Editing a minibinder against an Umbelopsis mRNA-decapping enzyme-like protein

The starting design is a helical minibinder of 68 residues that rests its first and third helices against strands and adjoining loops of an mRNA-decapping enzyme-like protein from Umbelopsis. Every structure and binding outcome described here comes from computation rather than experiment.

Target sequence: MDLKARKAANLSVLRRHDPSIIDLLDQSSHAVVYCFDQSKAGWAKKGIEGTVFLIKRNVPPHYGIYILNRLSIDNYRLLLTEDLVIELQDEYIIYQTPSDDICCLWLYEVDDRERICKEMIK

Starting binder sequence: RSEKEETFLMLVRIMKLLFEVLADPGDEAARREAIRLAEELMRRLERRGKTGTSIYKITVAIYRPVTQ

The two are predicted to dock like this:
Amino acid sequence: MDLKARKAANLSVLRRHDPSIIDLLDQSSHAVVYCFDQSKAGWAKKGIEGTVFLIKRNVPPHYGIYILNRLSIDNYRLLLTEDLVIELQDEYIIYQTPSDDICCLWLYEVDDRERICKEMIK
Amino acid sequence: RSEKEETFLMLVRIMKLLFEVLADPGDEAARREAIRLAEELMRRLERRGKTGTSIYKITVAIYRPVTQ
Repeated sequence: MDLKARKAANLSVLRRHDPSIIDLLDQSSHAVVYCFDQSKAGWAKKGIEGTVFLIKRNVPPHYGIYILNRLSIDNYRLLLTEDLVIELQDEYIIYQTPSDDICCLWLYEVDDRERICKEMIK
Repeated sequence: RSEKEETFLMLVRIMKLLFEVLADPGDEAARREAIRLAEELMRRLERRGKTGTSIYKITVAIYRPVTQ
């Protein structure tokens, strides 16, 4: 399957979940989401892992990431608003959500980590 | 740089230092710096009435074991 056909297929899948999505700007093959568990003083898996896409939407917020979850039907969407704070620390993209949670994104592909983090910040 | 971004980055730094201490418990310099930053972060958030935030609660949670 060529790259244009693959992108169109992925876009079609994503639009079923969020019809405001109009483009896929980047992706990484496998990402894992963790959130900091205060009771354990450590990171715990959120039950989200799969292909991560950098999405463009036709309504604000215009940018986000979307993970098509391999573990369950519940996917993950993080909209990139002005109040989102993000930092790449070692292998992890650490961020604070608008709902005040501290989470991180781990990308299997080393080469994608800095690239995706920079795109999430802009 | 906003207050939210500053406190977030302080927490990220504290987490990194504490990870280094777990890997090398004899690293007294990392331990002392983690304690100093955690106390400073808690003090800033307390003065601003932000003790209900996840940053504060997480900082307290990771600070307690280091001081015991």

On binder helix 1, F8 lies among target V85, I86, E87, I94, Y95, Q96 and I102. Further along, V12 meets target Q89 and I94, and M15 meets target F36 and W43. Polar contacts flank this row: K4 hydrogen-bonds to the backbone of target D83, and K16 forms a salt bridge with target D90. On helix 3, S54 hydrogen-bonds to target D100, and I58 rests against target F36, Q38 and I102.

Each round is compared with the parent sequence, meaning the best design so far. All edits are in the binder.

1. Predicted affinity for the target after V12→R is greatly reduced. The parent's valine fits against target Q89 and I94, whereas the arginine variant cannot be placed on the target with confidence. A long, charged side chain probably does not fit this space in the middle of the helix 1 contact face. V12 stays.

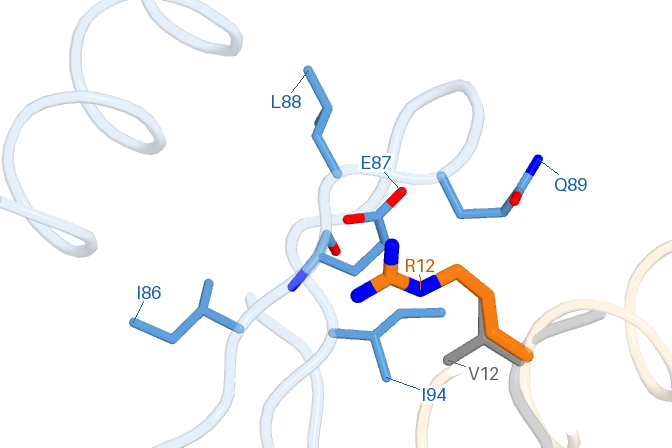
V12→R overlaid on the parent's pose near target E87, Q89 and I94, with the old side chain in gray, the new one in orange and target residues in blue. In every panel, a dashed line is a polar contact in that particular model; the text counts only contacts that most of the models share.

2. The variant with F8→R and A61→S has a much lower predicted affinity than the parent sequence. F8 lies across the target strands, while A61 on helix 3 only grazes target Q38 and A41, and the variant has no reliable binding mode. Placing a charge beside target I94 and I102 is the likelier cause, although the edits are not separated. Both are dropped.

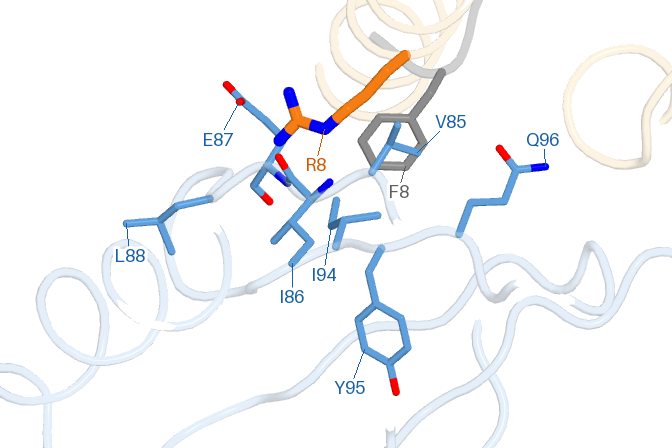
F8→R overlaid on the parent's pose, with target V85, E87, I94 and Q96.

3. M15→Y is a predicted loser for binding, by a wide margin. The flexible methionine on helix 1 lies against the rings of target F36 and W43, and with tyrosine no convincing complex emerges. A rigid ring with a polar tip may be unable to follow that aromatic surface as methionine does. The parent sequence keeps M15.

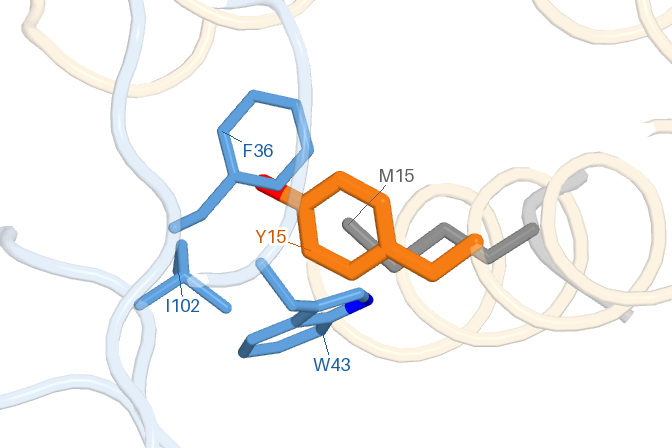
M15→Y beside target F36, W43 and I102.

4. Computationally, the binder carrying F8→I binds far less favorably than the parent sequence. The phenylalanine reaches from target V85 across to I94 and I102, while the placement of the isoleucine variant is uncertain. Hydrophobicity alone seems insufficient here, perhaps because a short, branched side chain cannot cover the same area. The edit is discarded.

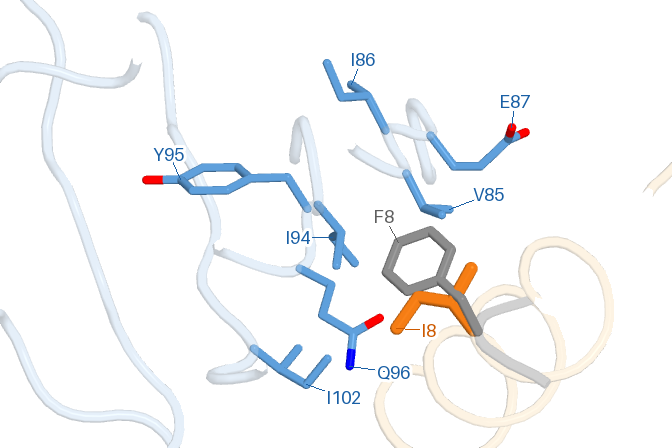
F8→I among target V85, E87, I94 and I102.

5. R1→M and I55→V in the binder are together expected to raise affinity for the target. Position 1, in the terminal loop, makes no lasting target contact as either residue. On helix 3, I55 rests against target Q96, and the smaller valine only brushes target Q96 and I102. These contacts do not explain the gain, and neither edit can be credited alone. Both enter the parent sequence.

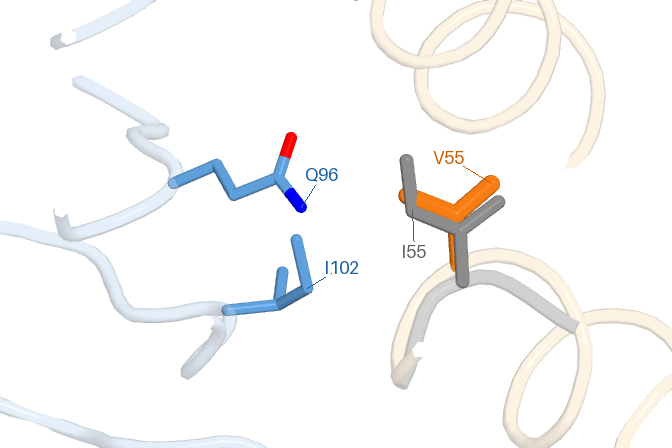
I55→V next to target Q96 and I102.

6. Taken on its own, F8→L appears to disfavor binding strongly in the prediction. The broad contact of F8 with the target strands gives way to a complex that cannot be modelled reliably. Leucine branches differently from isoleucine yet also fares badly, which suggests that the size and flat face of the ring matter. F8 is retained.

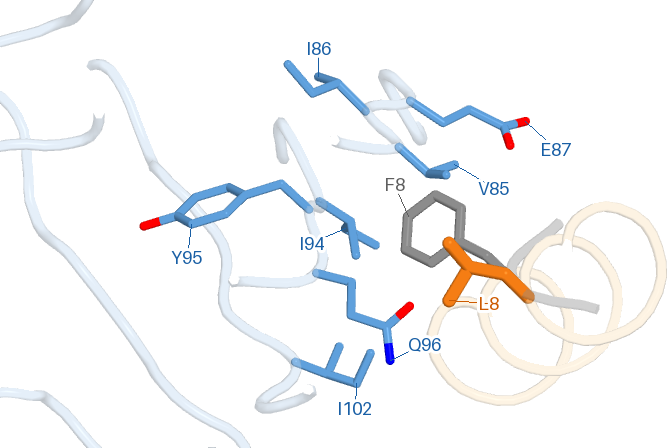
F8→L with target V85, I94, Y95, Q96 and I102.

7. Modelled affinity after F8→Q and I58→M is sharply reduced. In the parent, F8 and I58 approach target I102 from different helices, and I58 also meets target F36 and Q38. The variant finds no dependable position. A polar amide in place of the ring could account for this, so the effect of methionine at 58 remains unknown. Neither edit is kept.

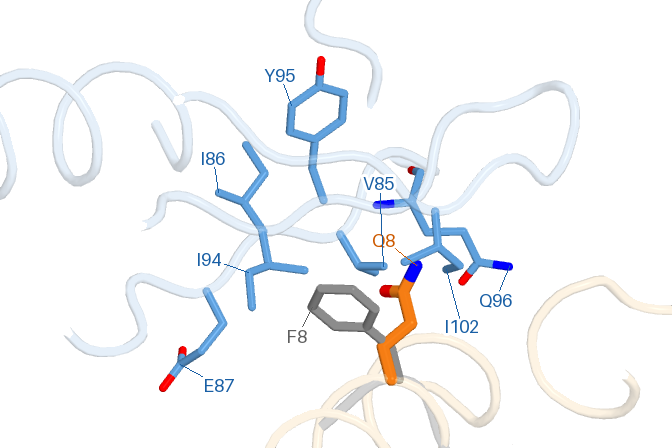
F8→Q overlaid on the parent's pose, among target V85, I94, Q96 and I102.

8. Compared with the parent sequence, the variant with L11→Q and V55→E has a far lower computed affinity. L11 lightly touches target I102, and V55 skims target Q96 and I102; the variant's contacts cannot be assigned with confidence. Polar groups may be poorly tolerated around this hydrophobic spot, and the glutamate may also repel nearby target D100. Both edits are set aside.

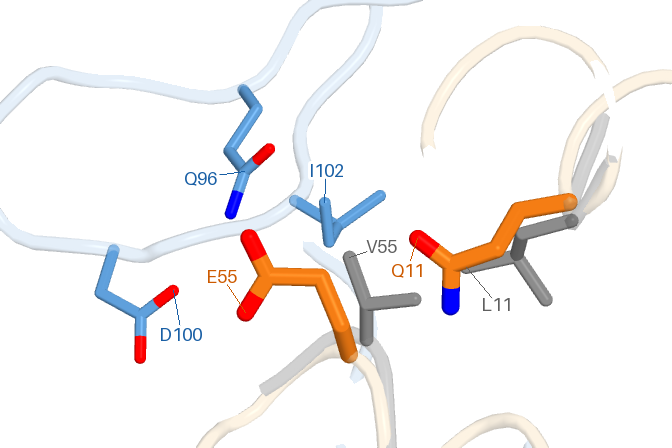
L11→Q and V55→E overlaid on the parent's pose, near target Q96, D100 and I102.

9. The pair K4→E and K16→A is a heavy loser for predicted binding. K4 hydrogen-bonds to the backbone of target D83 and lies against target V85 and Q96, whereas glutamate, which cannot donate that bond, holds no stable contact. A16 touches target Q89 and Y92 but gives up the salt bridge to target D90. Binder F8 also loses contact with target I86. Removing polar anchors at both ends of the contact row plausibly loosens helix 1, though the share of each edit is unknown. Both lysines stay.

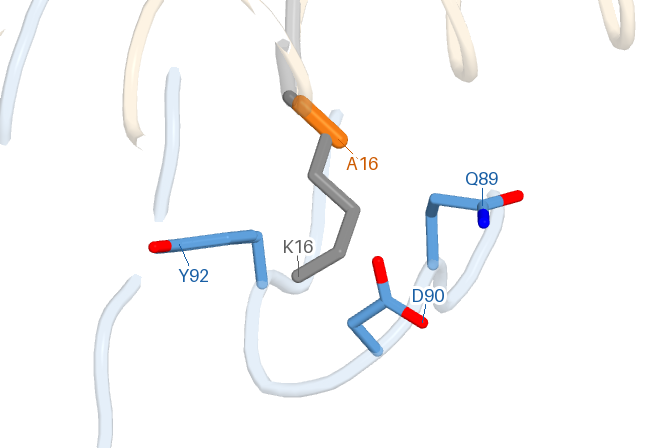
K16→A with the parent overlaid on the variant's pose, near target Q89, D90 and Y92.

10. Computationally, the binder carrying E46→R and P65→Y binds far more favorably than the parent sequence. Neither position 46 on helix 2 nor position 65 on helix 3 contacts the target consistently, before or after. Elsewhere, binder L11 settles against target I102, V12 reaches target E87 and M15 reaches target I94, while K4 leaves target Q96. The effect thus appears indirect. Replacing a proline may regularize helix 3, but the round does not isolate that edit. Both are carried forward.

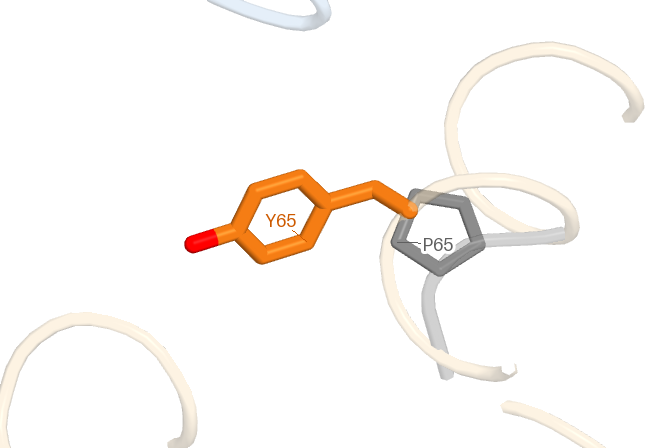
P65→Y, with no target residue close enough to be drawn.

11. K16→F and S54→Y are expected to lower affinity greatly. In the parent, K16 pairs with target D90, and S54 hydrogen-bonds to both the backbone and the side chain of target D100. No trustworthy arrangement is found for the variant. Phenylalanine cannot form the salt bridge, and tyrosine is probably too long to reproduce serine's close bonds, so either could be responsible. The parent sequence is unchanged.

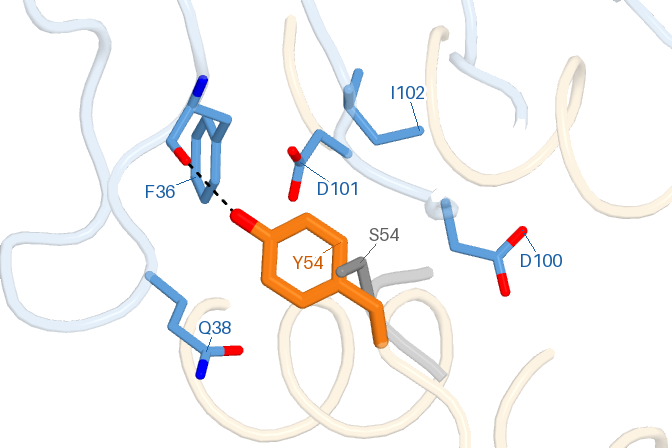
S54→Y near target Q38, D100, D101 and I102.

12. Taken together, E5→R and V60→A appear about neutral for predicted binding. On helix 1, R5 keeps the contact with target V85 and adds a hydrogen bond to the backbone of target I86 and a salt bridge with target E87. Position 60 has no lasting target contact in either form. The new bonds may only repay the cost of taking polar groups out of water, or the two edits may offset each other. Neither is adopted.

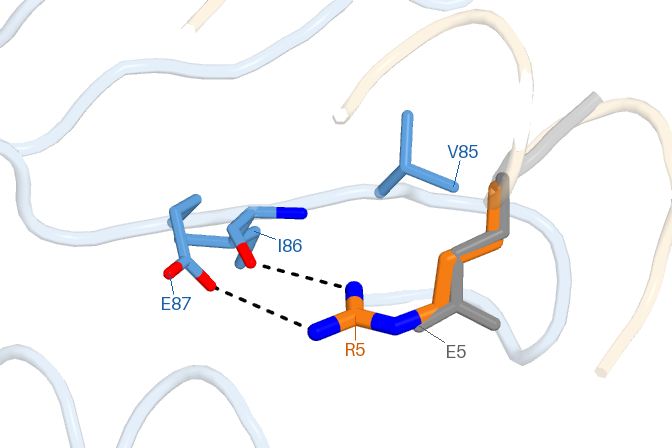
E5→R beside target V85, I86 and E87.

13. Predicted affinity after F8→L and F19→L is greatly reduced. Along with the F8 ring, the variant loses the helix 1 ring that lies against target W43, and its position on the target is unresolved. F8→L alone causes a large loss in round 6, so this result says little about position 19. Both phenylalanines remain.

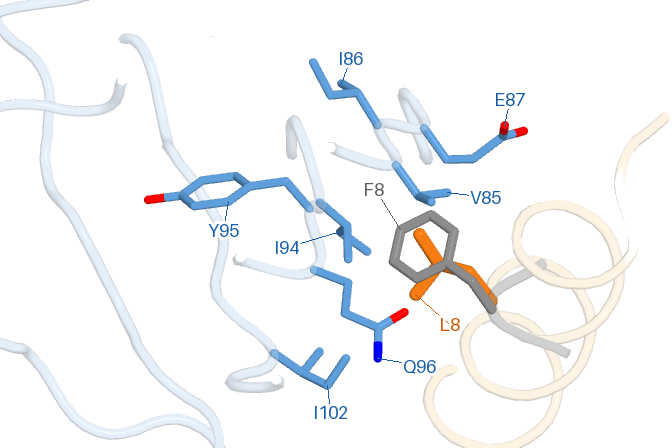
F8→L surrounded by target V85, I86, E87, I94 and I102.

14. The variant with L11→Y and V12→H has a much lower modelled affinity than the parent sequence. L11 sits against target I102 and V12 against target E87, Q89 and I94, but the variant cannot be seated with any certainty. Adjacent rings probably crowd the center of the interface and bring polar atoms to a surface suited to aliphatic side chains. Both edits are dropped.

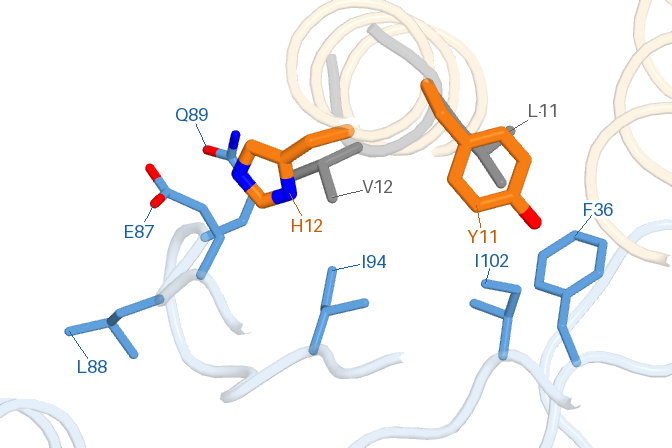
V12→H and L11→Y overlaid on the parent's pose, with target F36, Q89, I94 and I102.

15. K57→T is roughly neutral for predicted binding. The lysine on helix 3 makes only glancing contact with target Q38, and threonine forms a hydrogen bond to it. The bond brings no evident gain, possibly because it merely replaces bonds to water. K57 stays.

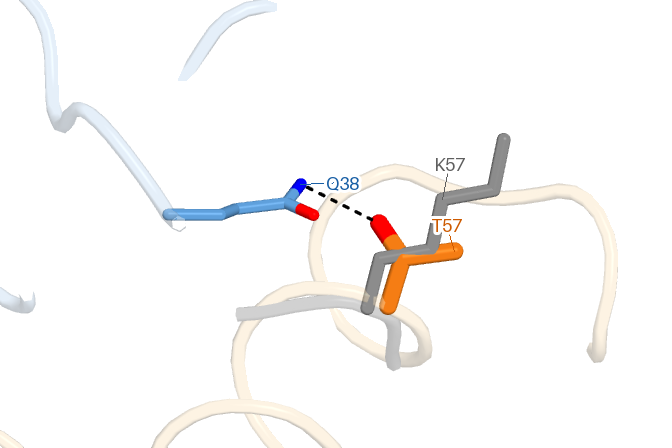
K57→T next to target Q38.

16. Computationally, the binder carrying V12→A binds far less favorably than the parent sequence. Valine fits closely against target E87, Q89 and I94, whereas alanine scarcely reaches target Q89 and I94. The shorter side chain probably leaves a gap. Together with the arginine and histidine variants, this points to a narrow preference for a compact, nonpolar residue that still fills the space. V12 is retained.

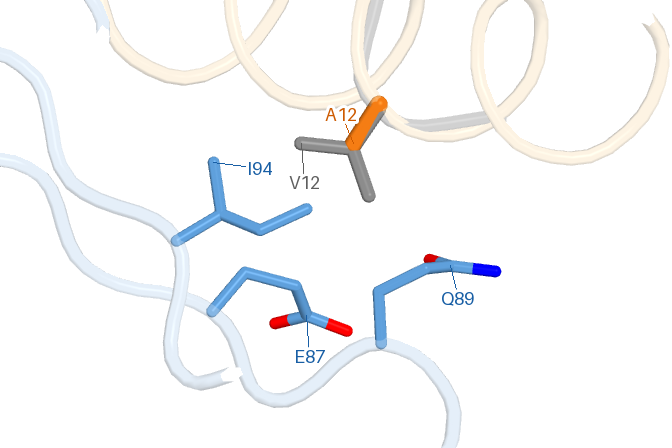
V12→A with target E87, Q89 and I94.

17. I58→Y in the binder is expected to lower affinity for the target. Tyrosine meets the same target residues as isoleucine: F36, Q38 and I102. Contacts on helix 1 shift, however, as M15 trades target I94 for I102, L18 gains target F36 and V12 loses target E87. The larger ring on helix 3 may nudge helix 1 from its preferred seat. The edit is not kept.

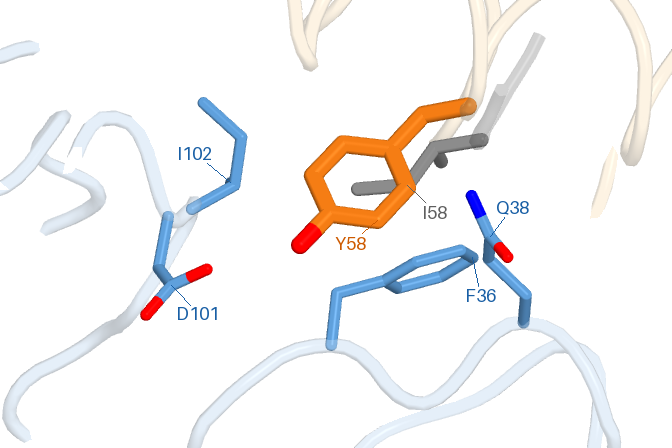
I58→Y near target F36, Q38, D101 and I102.

18. Taken together, L9→D and S54→G appear to disfavor binding strongly in the prediction. L9 lies along target E87, and aspartate puts a negative charge close to that acidic side chain. G54 keeps its backbone hydrogen bond to target D100 but loses serine's other bonds and packing there. Binder M15 again moves from target I94 to I102, while L18 gains target F36 and Y65 gains target A41. Charge repulsion and the missing hydroxyl are both plausible causes. Neither edit is carried forward.

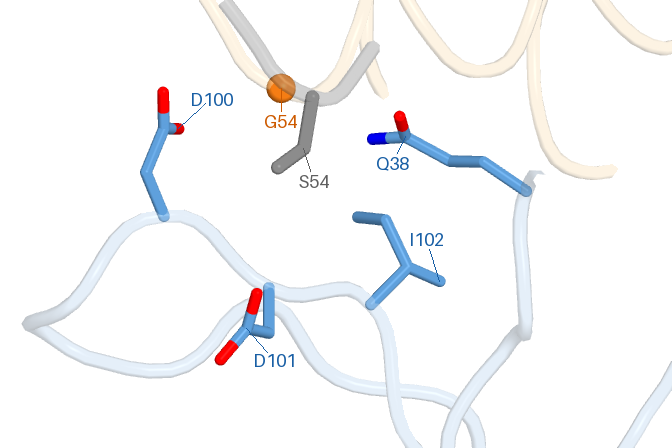
S54→G with target Q38, D100, D101 and I102.

19. Predicted affinity for the target after L18→Y is improved. The leucine on helix 1 rests against target A41, and tyrosine keeps that contact while adding a hydrogen bond to the same residue's backbone. Binder I62 loses its contact with target F36. The gain probably comes from a ring that preserves the packing and holds its hydroxyl within reach of the target strand. Y18 enters the parent sequence.

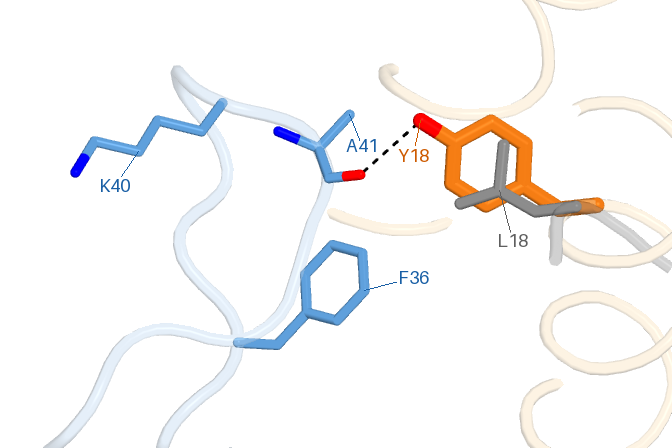
L18→Y beside target F36, K40 and A41.

The best design overall is the product of round 19. It carries R1→M, L18→Y, E46→R, I55→V and P65→Y, and is predicted to bind far better than the starting design, with a confidently modelled interface.

Final binder sequence: MSEKEETFLMLVRIMKLYFEVLADPGDEAARREAIRLAEELMRRLRRRGKTGTSVYKITVAIYRYVTQ

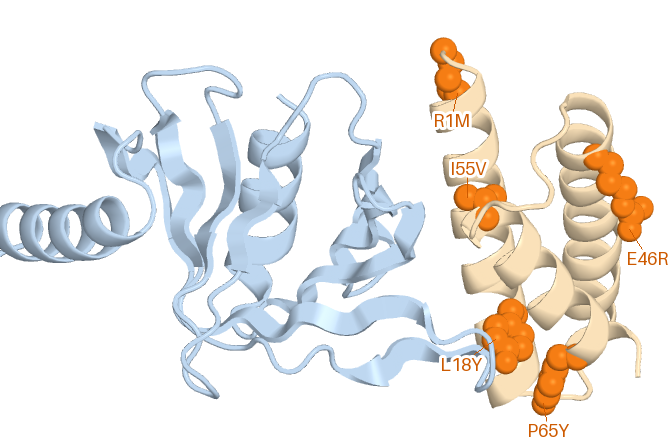
The whole final complex, with the target in pale blue, the binder in pale orange and the side chains that differ from the start as orange spheres.

For this target, the predictions favor a closely fitted hydrophobic row on binder helix 1. The clearest preferences are phenylalanine at 8 across the target strands, valine at 12 against target Q89 and I94, and flexible methionine at 15 against target F36 and W43. Binder L11 and F19 extend this surface, and on helix 3 isoleucine at 58 is preferred to tyrosine.

Around that center, the predictions favor tyrosine at 18, bonded to the backbone of target A41. Paired edits also support keeping lysines at 4 and 16, facing target D83 and D90, and serine at 54, facing target D100. Binder M1 with V55, and R46 with Y65, are favored as pairs despite little direct contact, whereas the variants with added polar bonds at 5 or 57 show no predicted benefit.

The predictions argue against smaller or polar side chains at 8, either shrinking or enlarging position 12, and tyrosine at 15 or 58. Less certainly, they also disfavor polar groups beside target I102 and acidic residues facing the target's own acidic side chains.